# Design review: a minibinder against a Bacteroidota prolyl isomerase

The only tryptophan in this target, a peptidyl-prolyl cis-trans isomerase from Bacteroidota, lies in the site the binder covers. With nearby isoleucine, valine and tyrosine side chains it forms a hydrophobic pocket, bordered by lysines and polar loops.

Target sequence: MKKYIIALLILVSGLSACKKSATFDPAKQAIEDDATIQAYLKANPSITATKDASGLYYQIITPGTGNNPTGSSTVTVNYTGKLLDGTTFDTTTGKKSLTISLKSVIQGWTIGVPLIKTGGRILLIIPSGLAYGNSSAGSIPANTVLTFTIDLISFS

Starting design, a 71-residue minibinder: DSEYEELYYKYRRLYLKWRRKLNDARRRGADPGLQEEYKREYYYYFHAYALVLGRYRHYLRQRARRQQRNQ

Computed backbone of the complex, before any changes:
């Protein structure tokens, strides 16, 4: 009982502090997200992610060939987006590939997709401040770390 | 920057249009192939909308902060 209540208060402090706080603190949330990503990587040792200075984590699965796009490129991609529990919230599988400007999308993509070349595949593990931040987006709760596996088909 | 706002409203309008078309097609029992086509269009623009939404929210926060500083 006491151990469960203390563990629940720690989890509730992580979860309820974000929900019950009168004032959102982006720096504290970034620290919490980084701890969440580190725990995820420890639980998934087959993932060999690198931490970017922005706080984005990534693993280049296939580097691709040719040139890298830039953060201003228009890219055509296939992707699958998942919560850390493995729930898929968005995917192009069985659908059209997405063509979109990296300048105008969530910052985790703007930073991460240029790390691969055409034909490349990258895993992004994105802290909430580089995704949707302190606001929900459809089924994605506020302050949520996301993963994306992205195939770069082409860019211009 | 108006580019973020323009893209946000463009993709929001398109995703809502195709959602309406899909819902209407389902309600009238339209051909399954047509429903699948409408579902693909809906998902395409919803994907675009979702990705630009995050950047547009960051832009709005930055704009509000500048306005608050100027008051």
């Amino acid at each position: 009982m006491k151990k469960y209540i203390i563990a629940l208060l720690i989890l509730v402090s992580g979860l309820s502090a974000c929900k019950k706080s009168a004032t959102f603190d982006p720096a504290k949330q970034a620290i919490e997200d980084d701890a969440t990503i580190q725990a995820y990587l420890k639980a998934n040792p087959s993932i060999t992610a690198t931490k970017d200075a922005s706080g984005l984590y990534y693993q280049i699965i296939t580097p691709g060939t040719g040139n890298n796009p830039t953060g201003s490129s228009t890219v055509t991609v296939n992707y699958t987006g998942k919560l850390l529990d493995g729930t898929t919230f968005d995917t192009t599988t069985g659908k059209k590939s997405l063509t979109i400007s990296l300048k105008s999308v969530i910052q985790g993509w703007t930073i991460g997709v240029p790390l691969i070349k055409t034909g490349g595949r990258i895993l992004l593990i994105i802290p909430s401040g580089l995704a949707y931040g302190n606001s929900s987006a459809g089924s994605i709760p506020a302050n949520t770390v996301l993963t994306f596996t992205i195939d770069l088909i082409s860019f211009s | 920057d108006s580019e973020y706002e323009e893209l946000y409203y463009k993709y929001r309008r398109l995703y809502l249009k195709w959602r309406r078309k899909l819902n209407d097609a389902r309600r009238r029992g339209a051909d399954p192939g047509l429903q699948e086509e409408y579902k693909r269009e809906y998902y395409y623009y919803f994907h675009a909308y979702a990705l630009v939404l995050g950047r547009y929210r960051h832009y709005l926060r930055q704009r509000a902060r500048r306005q608050q500083r100027n008051q």

Every structure and binding outcome here is computed, and none is measured. Each candidate mutates the incumbent, meaning the best binder so far, and its mutations carry forward only if it becomes the new incumbent.

## The lysine loop and the flanks of helix 2

The Arg40Met candidate is predicted to engage the target far less strongly than the incumbent, here the starting design. Arg40, on binder helix 2, has no steady target contact, although it lies near the loop carrying target Lys95 and Lys96. Removing a positive charge beside lysines might seem harmless, yet the mutant cannot be placed reliably on the target. The contacts do not explain the loss.

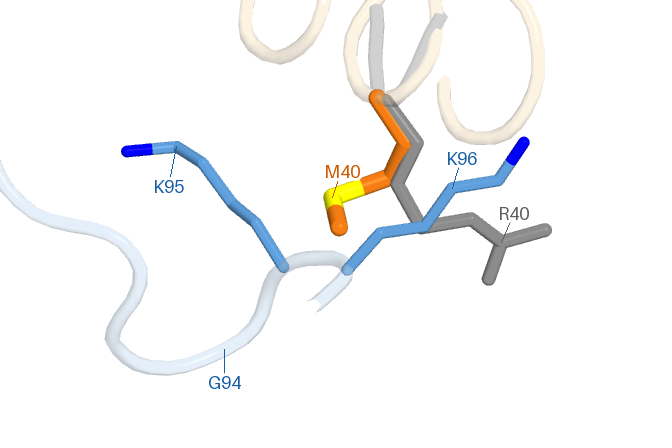
Arg40Met laid onto the incumbent's pose, with the old side chain gray, the new one orange, and target Gly94, Lys95 and Lys96 blue. In every panel, a dashed line is a polar contact in that particular model; some don't hold up in repeat predictions, and the text doesn't count them.

Following Tyr43Gly and Tyr44His, the binder is expected to bind much less tightly. On helix 2, Tyr43 rests against target Lys95, and Tyr44 against target Lys96 and Leu98. Aromatic rings suit the hydrocarbon stems of lysines, whereas glycine offers no side chain and histidine is smaller and more polar. No dependable pose emerges. Lost packing is a plausible cause, but the mutations cannot be judged separately.

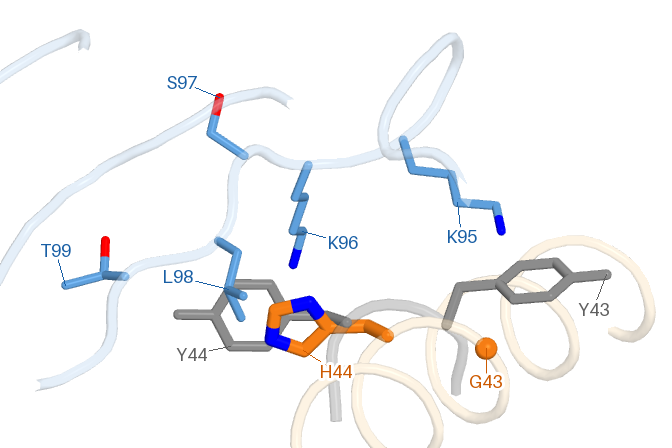
Tyr43Gly and Tyr44His beside target Lys95, Lys96, Leu98 and Thr99.

Next to the incumbent, the candidate with Leu53Ser and His58Ser is predicted to bind worse. Both sit on helix 2 at the edge of the interface, Leu53 grazing target Ala137 and His58 grazing target Gln107. The new binding mode is uncertain. With so little contact at stake, serine's weak preference for helices may contribute.

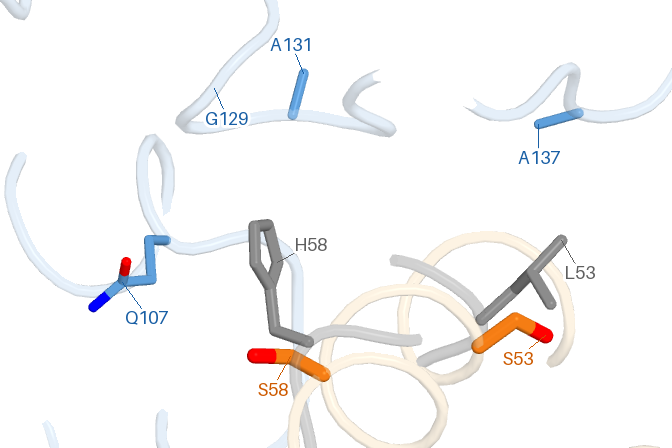
Leu53Ser and His58Ser near target Gln107, Ala131 and Ala137.

## The pocket and its polar rim

The candidate with Tyr43Glu and Leu51Phe is modelled to engage the target far less strongly than the incumbent. Leu51 reaches from binder helix 2 into the pocket of target Ile100, Val105, Ile106 and Trp109, and its backbone hydrogen-bonds to that of Ile106. Phenylalanine may be too bulky there, while glutamate gives up the ring that lies against target Lys95. Without a credible complex, either could be responsible.

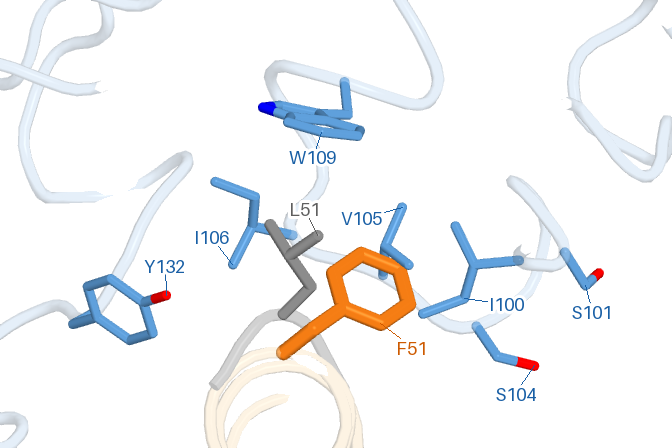
Leu51Phe laid onto the incumbent's pose among target Ile100, Val105, Ile106 and Trp109.

Following Glu41Gln, predicted binding is much weaker. Glu41, on binder helix 2, forms a salt bridge with target Lys96. Glutamine keeps nearly the same shape but drops the charge, and the candidate finds no clear position on the target. This suggests that the charge pairing matters.

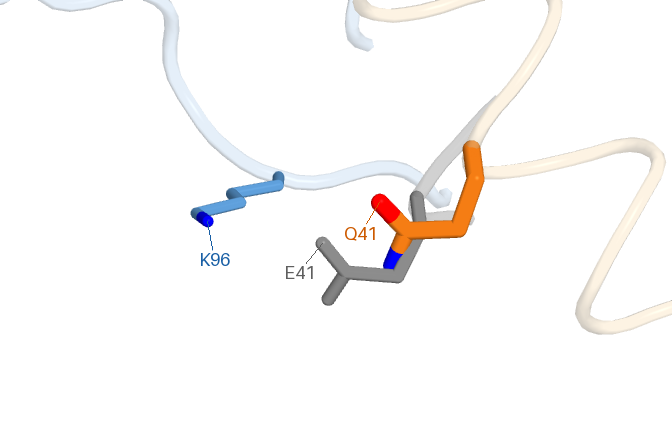
Glu41Gln beside target Lys96.

Compared with the incumbent, the Arg57Ser candidate is predicted to bind far worse. Arg57, late in binder helix 2, lies along target Ser135 and hydrogen-bonds to the backbone of target Ser136. Serine is probably too short to do the same and may loosen the helix, though the modelled complex is too uncertain to show this.

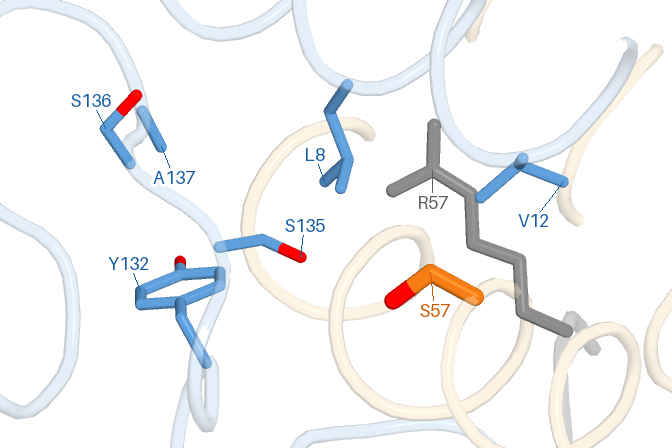
Arg57Ser near target Tyr132, Ser135, Ser136 and Ala137.

With Arg40Thr and Leu51Pro, the binder is expected to engage the target far less strongly than the incumbent. It has no settled pose. Proline tends to distort a helix and cannot fill the pocket as Leu51 does, which could also disturb the backbone bond to target Ile106. Binder Arg40 has no steady contact to lose, but its earlier replacement shows that it cannot be dismissed.

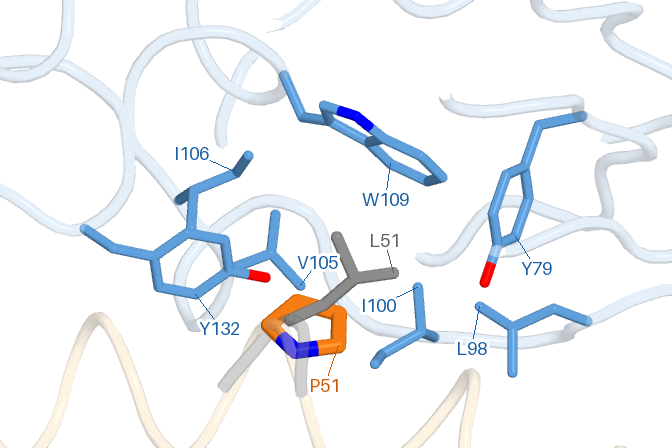
Leu51Pro laid onto the incumbent's pose among target Tyr79, Val105, Ile106 and Trp109.

Following Arg57Met, the binder is predicted to bind less tightly, though the drop is smaller than with serine. Methionine cannot donate arginine's hydrogen bond to the backbone of target Ser136. Its length and its ease in a helix may soften the loss, but its own contacts cannot be assigned with confidence.

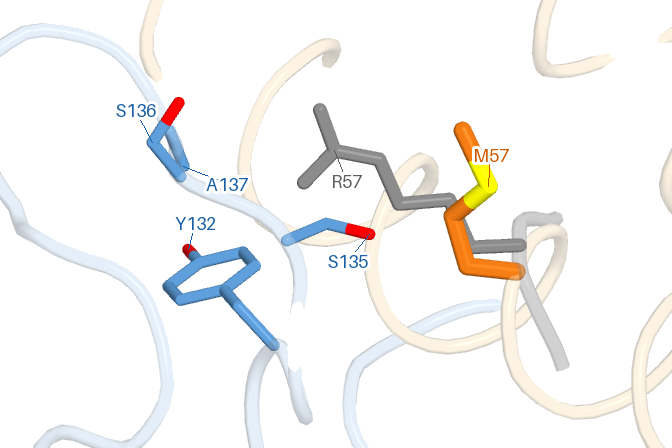
Arg57Met beside target Tyr132, Ser135, Ser136 and Ala137.

## The target surface around Lys103 and Ser104

Next to the incumbent, the Glu3Arg candidate binds far worse in the prediction. Glu3, near the start of binder helix 1, touches target Lys103 and forms a salt bridge with it. No reliable arrangement appears for arginine, which presumably turns that attraction into repulsion.

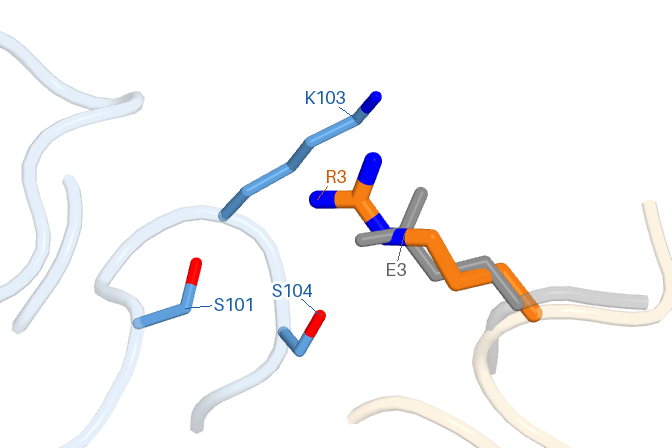
Glu3Arg laid onto the incumbent's pose near target Ser101, Lys103 and Ser104.

The candidate with Val52Ile and Arg61Lys is predicted to engage the target much less strongly than the incumbent. On helix 2, Val52 sits against target Ser104, while Arg61 only brushes target Tyr132. Both mutations are conservative, yet the pose becomes uncertain. Isoleucine's extra carbon might crowd the interface, but the contacts do not account for so large a loss.

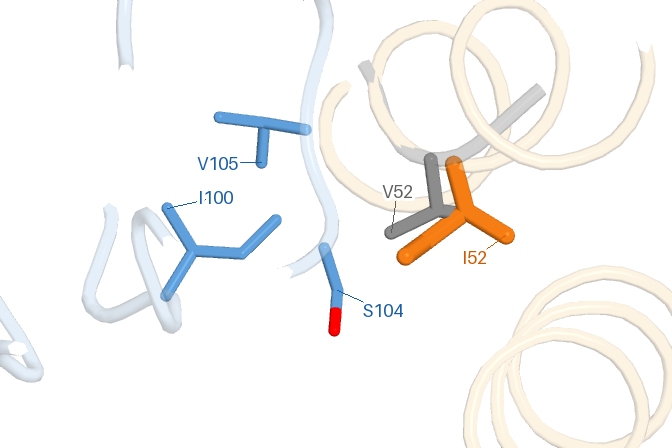
Val52Ile laid onto the incumbent's pose beside target Ile100, Ser104 and Val105.

Following Ala48Val and Leu51Tyr, the binder is expected to bind far less tightly. Ala48, a helical turn before Leu51, lightly touches target Leu98 and Ile100. Both mutations add bulk at the pocket, and tyrosine would bring a hydroxyl into nonpolar surroundings. Overfilling is a reasonable inference, with no trustworthy structure to confirm it.

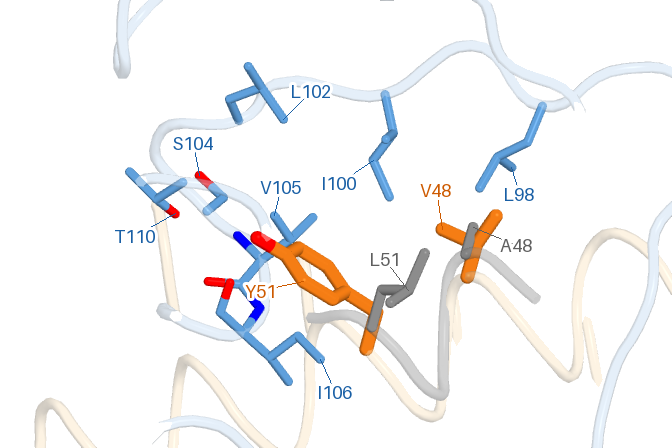
Ala48Val and Leu51Tyr laid onto the incumbent's pose among target Leu98, Ile100, Val105 and Ile106.

Against the incumbent, the candidate with Tyr4Ile and Arg40Met is predicted to bind far better. On helix 1, Ile4 keeps tyrosine's contact with target Ser104 using a smaller side chain. Met40 now packs against target Lys95, plausibly because an uncharged chain can lie along a lysine without repulsion. Meanwhile, binder Leu51 loses contact with target Ile100.

Since Arg40Met alone fares poorly, Tyr4Ile makes the difference when Met40 is present, although its unchanged contact does not reveal why. Whether it helps alone is untested. This candidate becomes the incumbent, and both mutations carry forward.

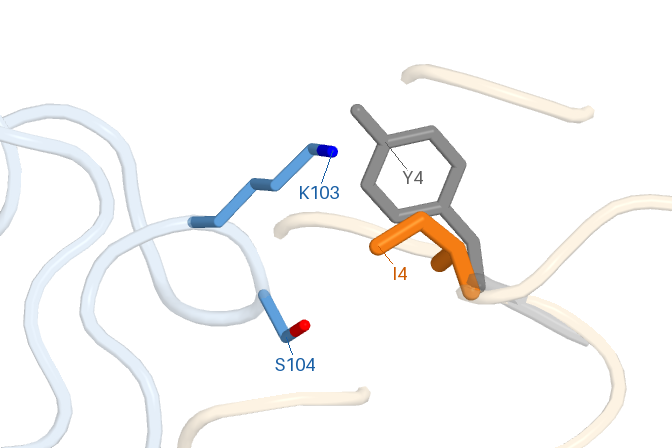
Tyr4Ile beside target Lys103 and Ser104.

## The central face of helix 2

The Arg55Met candidate is modelled to engage the target far less strongly than the new incumbent. Binder Arg55 lies across target Ser104 and Val105, hydrogen-bonding to target Thr110 and to the backbone of Lys103 and Val105. Methionine can imitate its hydrocarbon stem but cannot donate those bonds, which probably explains why no convincing complex forms.

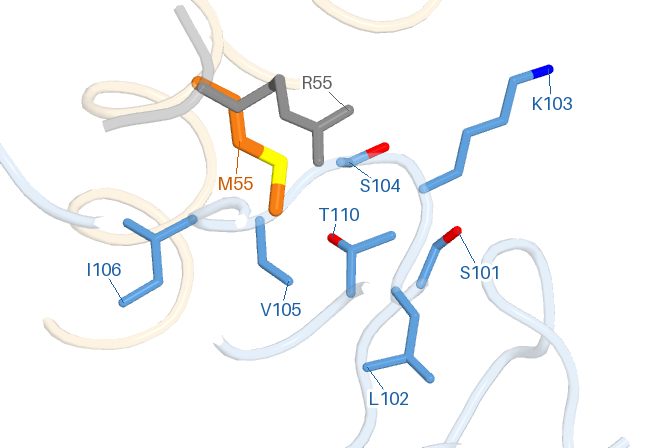
Arg55Met laid onto the incumbent's pose near target Lys103, Ser104, Val105 and Thr110.

Following Glu41Trp and His47Asn, predicted binding is far weaker. Tryptophan cannot keep the salt bridge to target Lys96. Binder His47 hydrogen-bonds to target Asp90 and nestles against target Thr92 and Leu98, and asparagine, though polar, has less reach and no ring. The candidate's placement is unresolved, and either mutation could contribute.

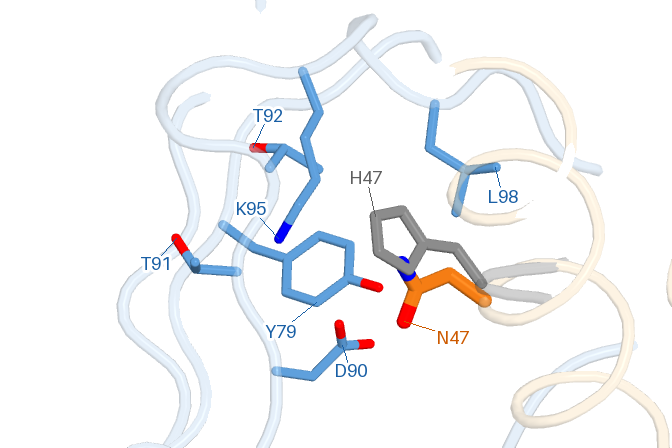
His47Asn laid onto the incumbent's pose among target Tyr79, Asp90, Thr92 and Leu98.

Next to the incumbent, the candidate with Leu51Lys and Leu53Tyr is expected to bind far worse. Lysine would bury a charge where leucine meets target Val105, Ile106 and Trp109, and tyrosine enlarges a residue that only skims target Ala137. The buried charge is the likelier problem, but the pair is tested together and yields no dependable pose.

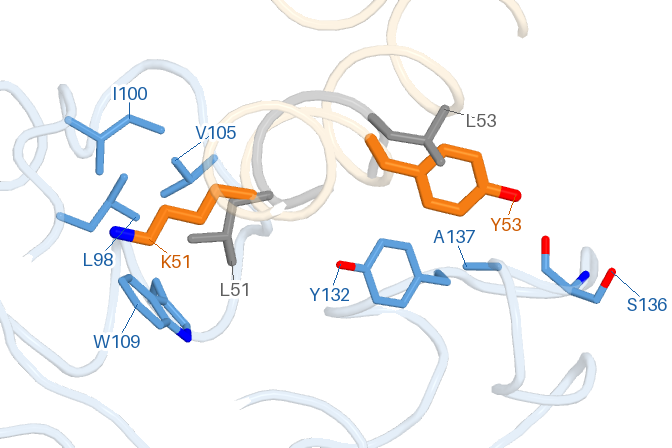
Leu51Lys and Leu53Tyr laid onto the incumbent's pose near target Val105, Trp109, Tyr132 and Ala137.

The Leu51Met candidate is predicted to engage the target much less strongly than the incumbent. Here the pocket residue changes alone, and even a hydrophobic chain of similar size leaves the binding mode in doubt. Leucine's branched tip probably fits against target Val105, Ile106 and Trp109 in a way that flexible, unbranched methionine does not.

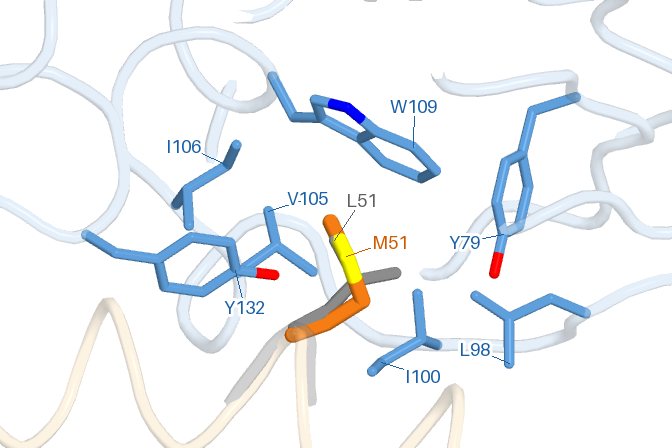
Leu51Met among target Tyr79, Ile100, Val105, Ile106 and Trp109.

## The target's Tyr132 loop and the adjoining pocket

Following Ile4Val and Arg57Asp, the binder is expected to bind about as tightly as the incumbent, so neither mutation is kept. Val4 still touches target Ser104. Asp57 loses the hydrogen bond to the backbone of target Ser136 and only grazes Ser135. Elsewhere, binder Leu51 regains target Ile100, while binder Val52 loses target Ser104.

Given the serine and methionine results, tolerance of a reversed charge is surprising. Arg57 may matter less in this background, or Val4 may compensate, but its hydrogen bond is evidently not always required.

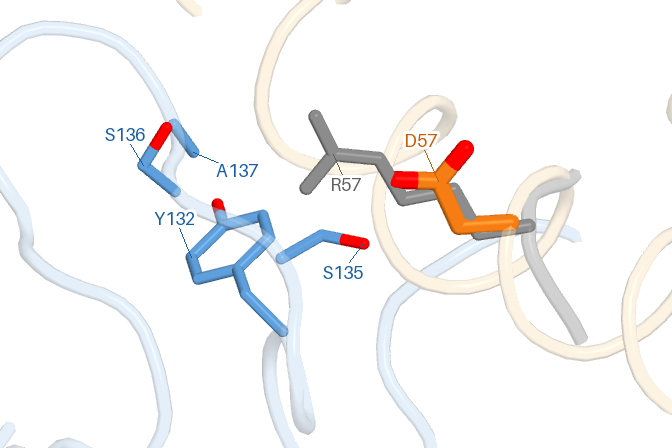
Arg57Asp near target Tyr132, Ser135, Ser136 and Ala137.

Compared with the incumbent, the Leu51Val candidate is predicted to bind far worse. Valine is shorter, branches next to the backbone and probably cannot reach as far toward target Trp109. Its contacts remain unknown because the pose is unreliable. Together with methionine, it suggests that the pocket selects for shape as well as hydrophobicity.

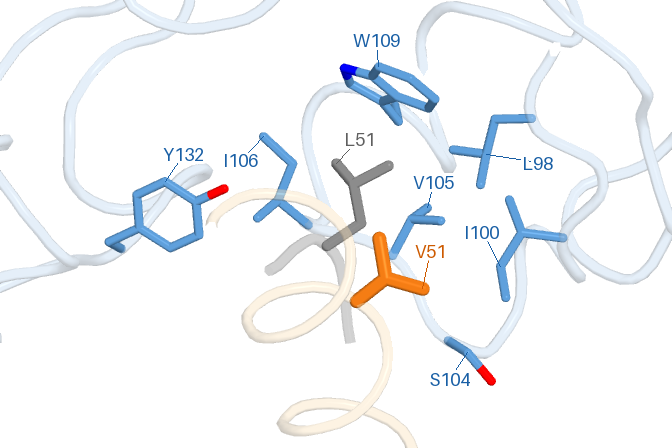
Leu51Val among target Ile100, Val105, Ile106 and Trp109.

The Ala50Tyr candidate is predicted to engage the target far more strongly than the incumbent. Position 50, beside Leu51 on binder helix 2, keeps its backbone hydrogen bond to target Tyr132, and the new ring settles against target Ala137 and Gly138. These small residues plausibly leave a flat loop surface that tyrosine can cover and alanine cannot reach. Binder Phe46 also gains packing against target Asp90, and binder His47 a hydrogen bond to target Tyr79, suggesting that the helix seats better overall. The mutation is kept.

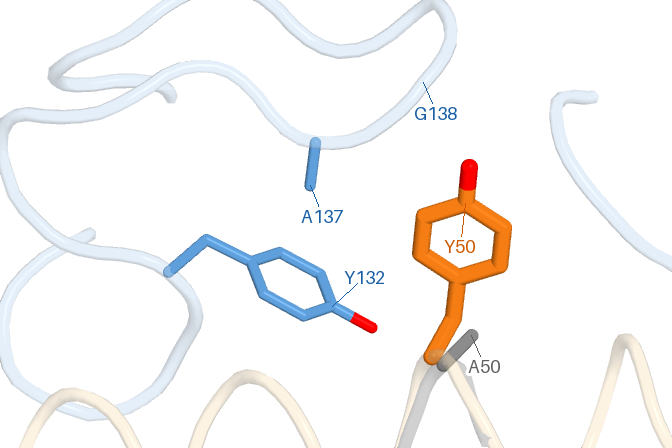
Ala50Tyr beside target Tyr132, Ala137 and Gly138.

## The whole interface

The best design overall carries Tyr4Ile, Arg40Met and Ala50Tyr. Its interface is confidently modelled, and it is predicted to bind far better than the start.

Final sequence: DSEIEELYYKYRRLYLKWRRKLNDARRRGADPGLQEEYKMEYYYYFHAYYLVLGRYRHYLRQRARRQQRNQ

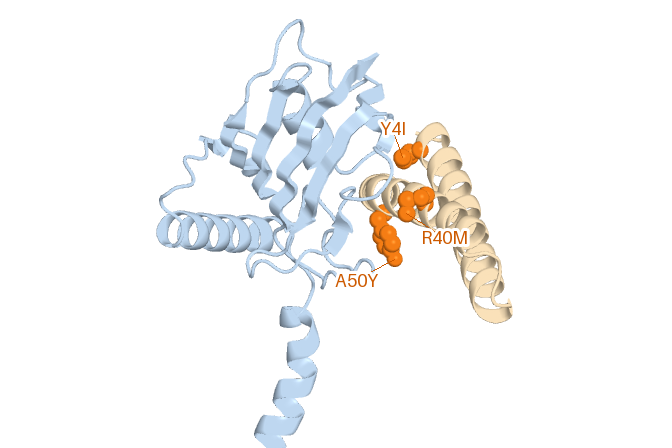
The final complex, with the target pale blue, the binder pale orange, and the side chains from Tyr4Ile, Arg40Met and Ala50Tyr as orange spheres.

At the center, the predictions favor a binder helix that places Leu51 in the target's Trp109 pocket, with its backbone bonded to target Ile106. Around it they favor an aromatic ring at position 50 against target Ala137 and Gly138, and arginine at 55 to bond with target Thr110 and the nearby backbone. Binder His47 supplies a polar ring for target Tyr79 and Asp90, though it is never changed alone.

At the rim, they favor acidic binder residues at 3 and 41, facing target Lys103 and Lys96 respectively, and the tyrosine pair at 43 and 44 along the lysine loop. Methionine at 40 is favored only in company with a compact aliphatic residue at 4. Arginine is the safest choice at 57, although the need for it depends on context.

The predictions disfavor removing either salt bridge, stripping the hydrogen bonds from Arg55, and trading pairs of large helix 2 side chains for smaller ones such as glycine or serine. Most consistently, they disfavor candidates that replace Leu51, even with methionine or valine.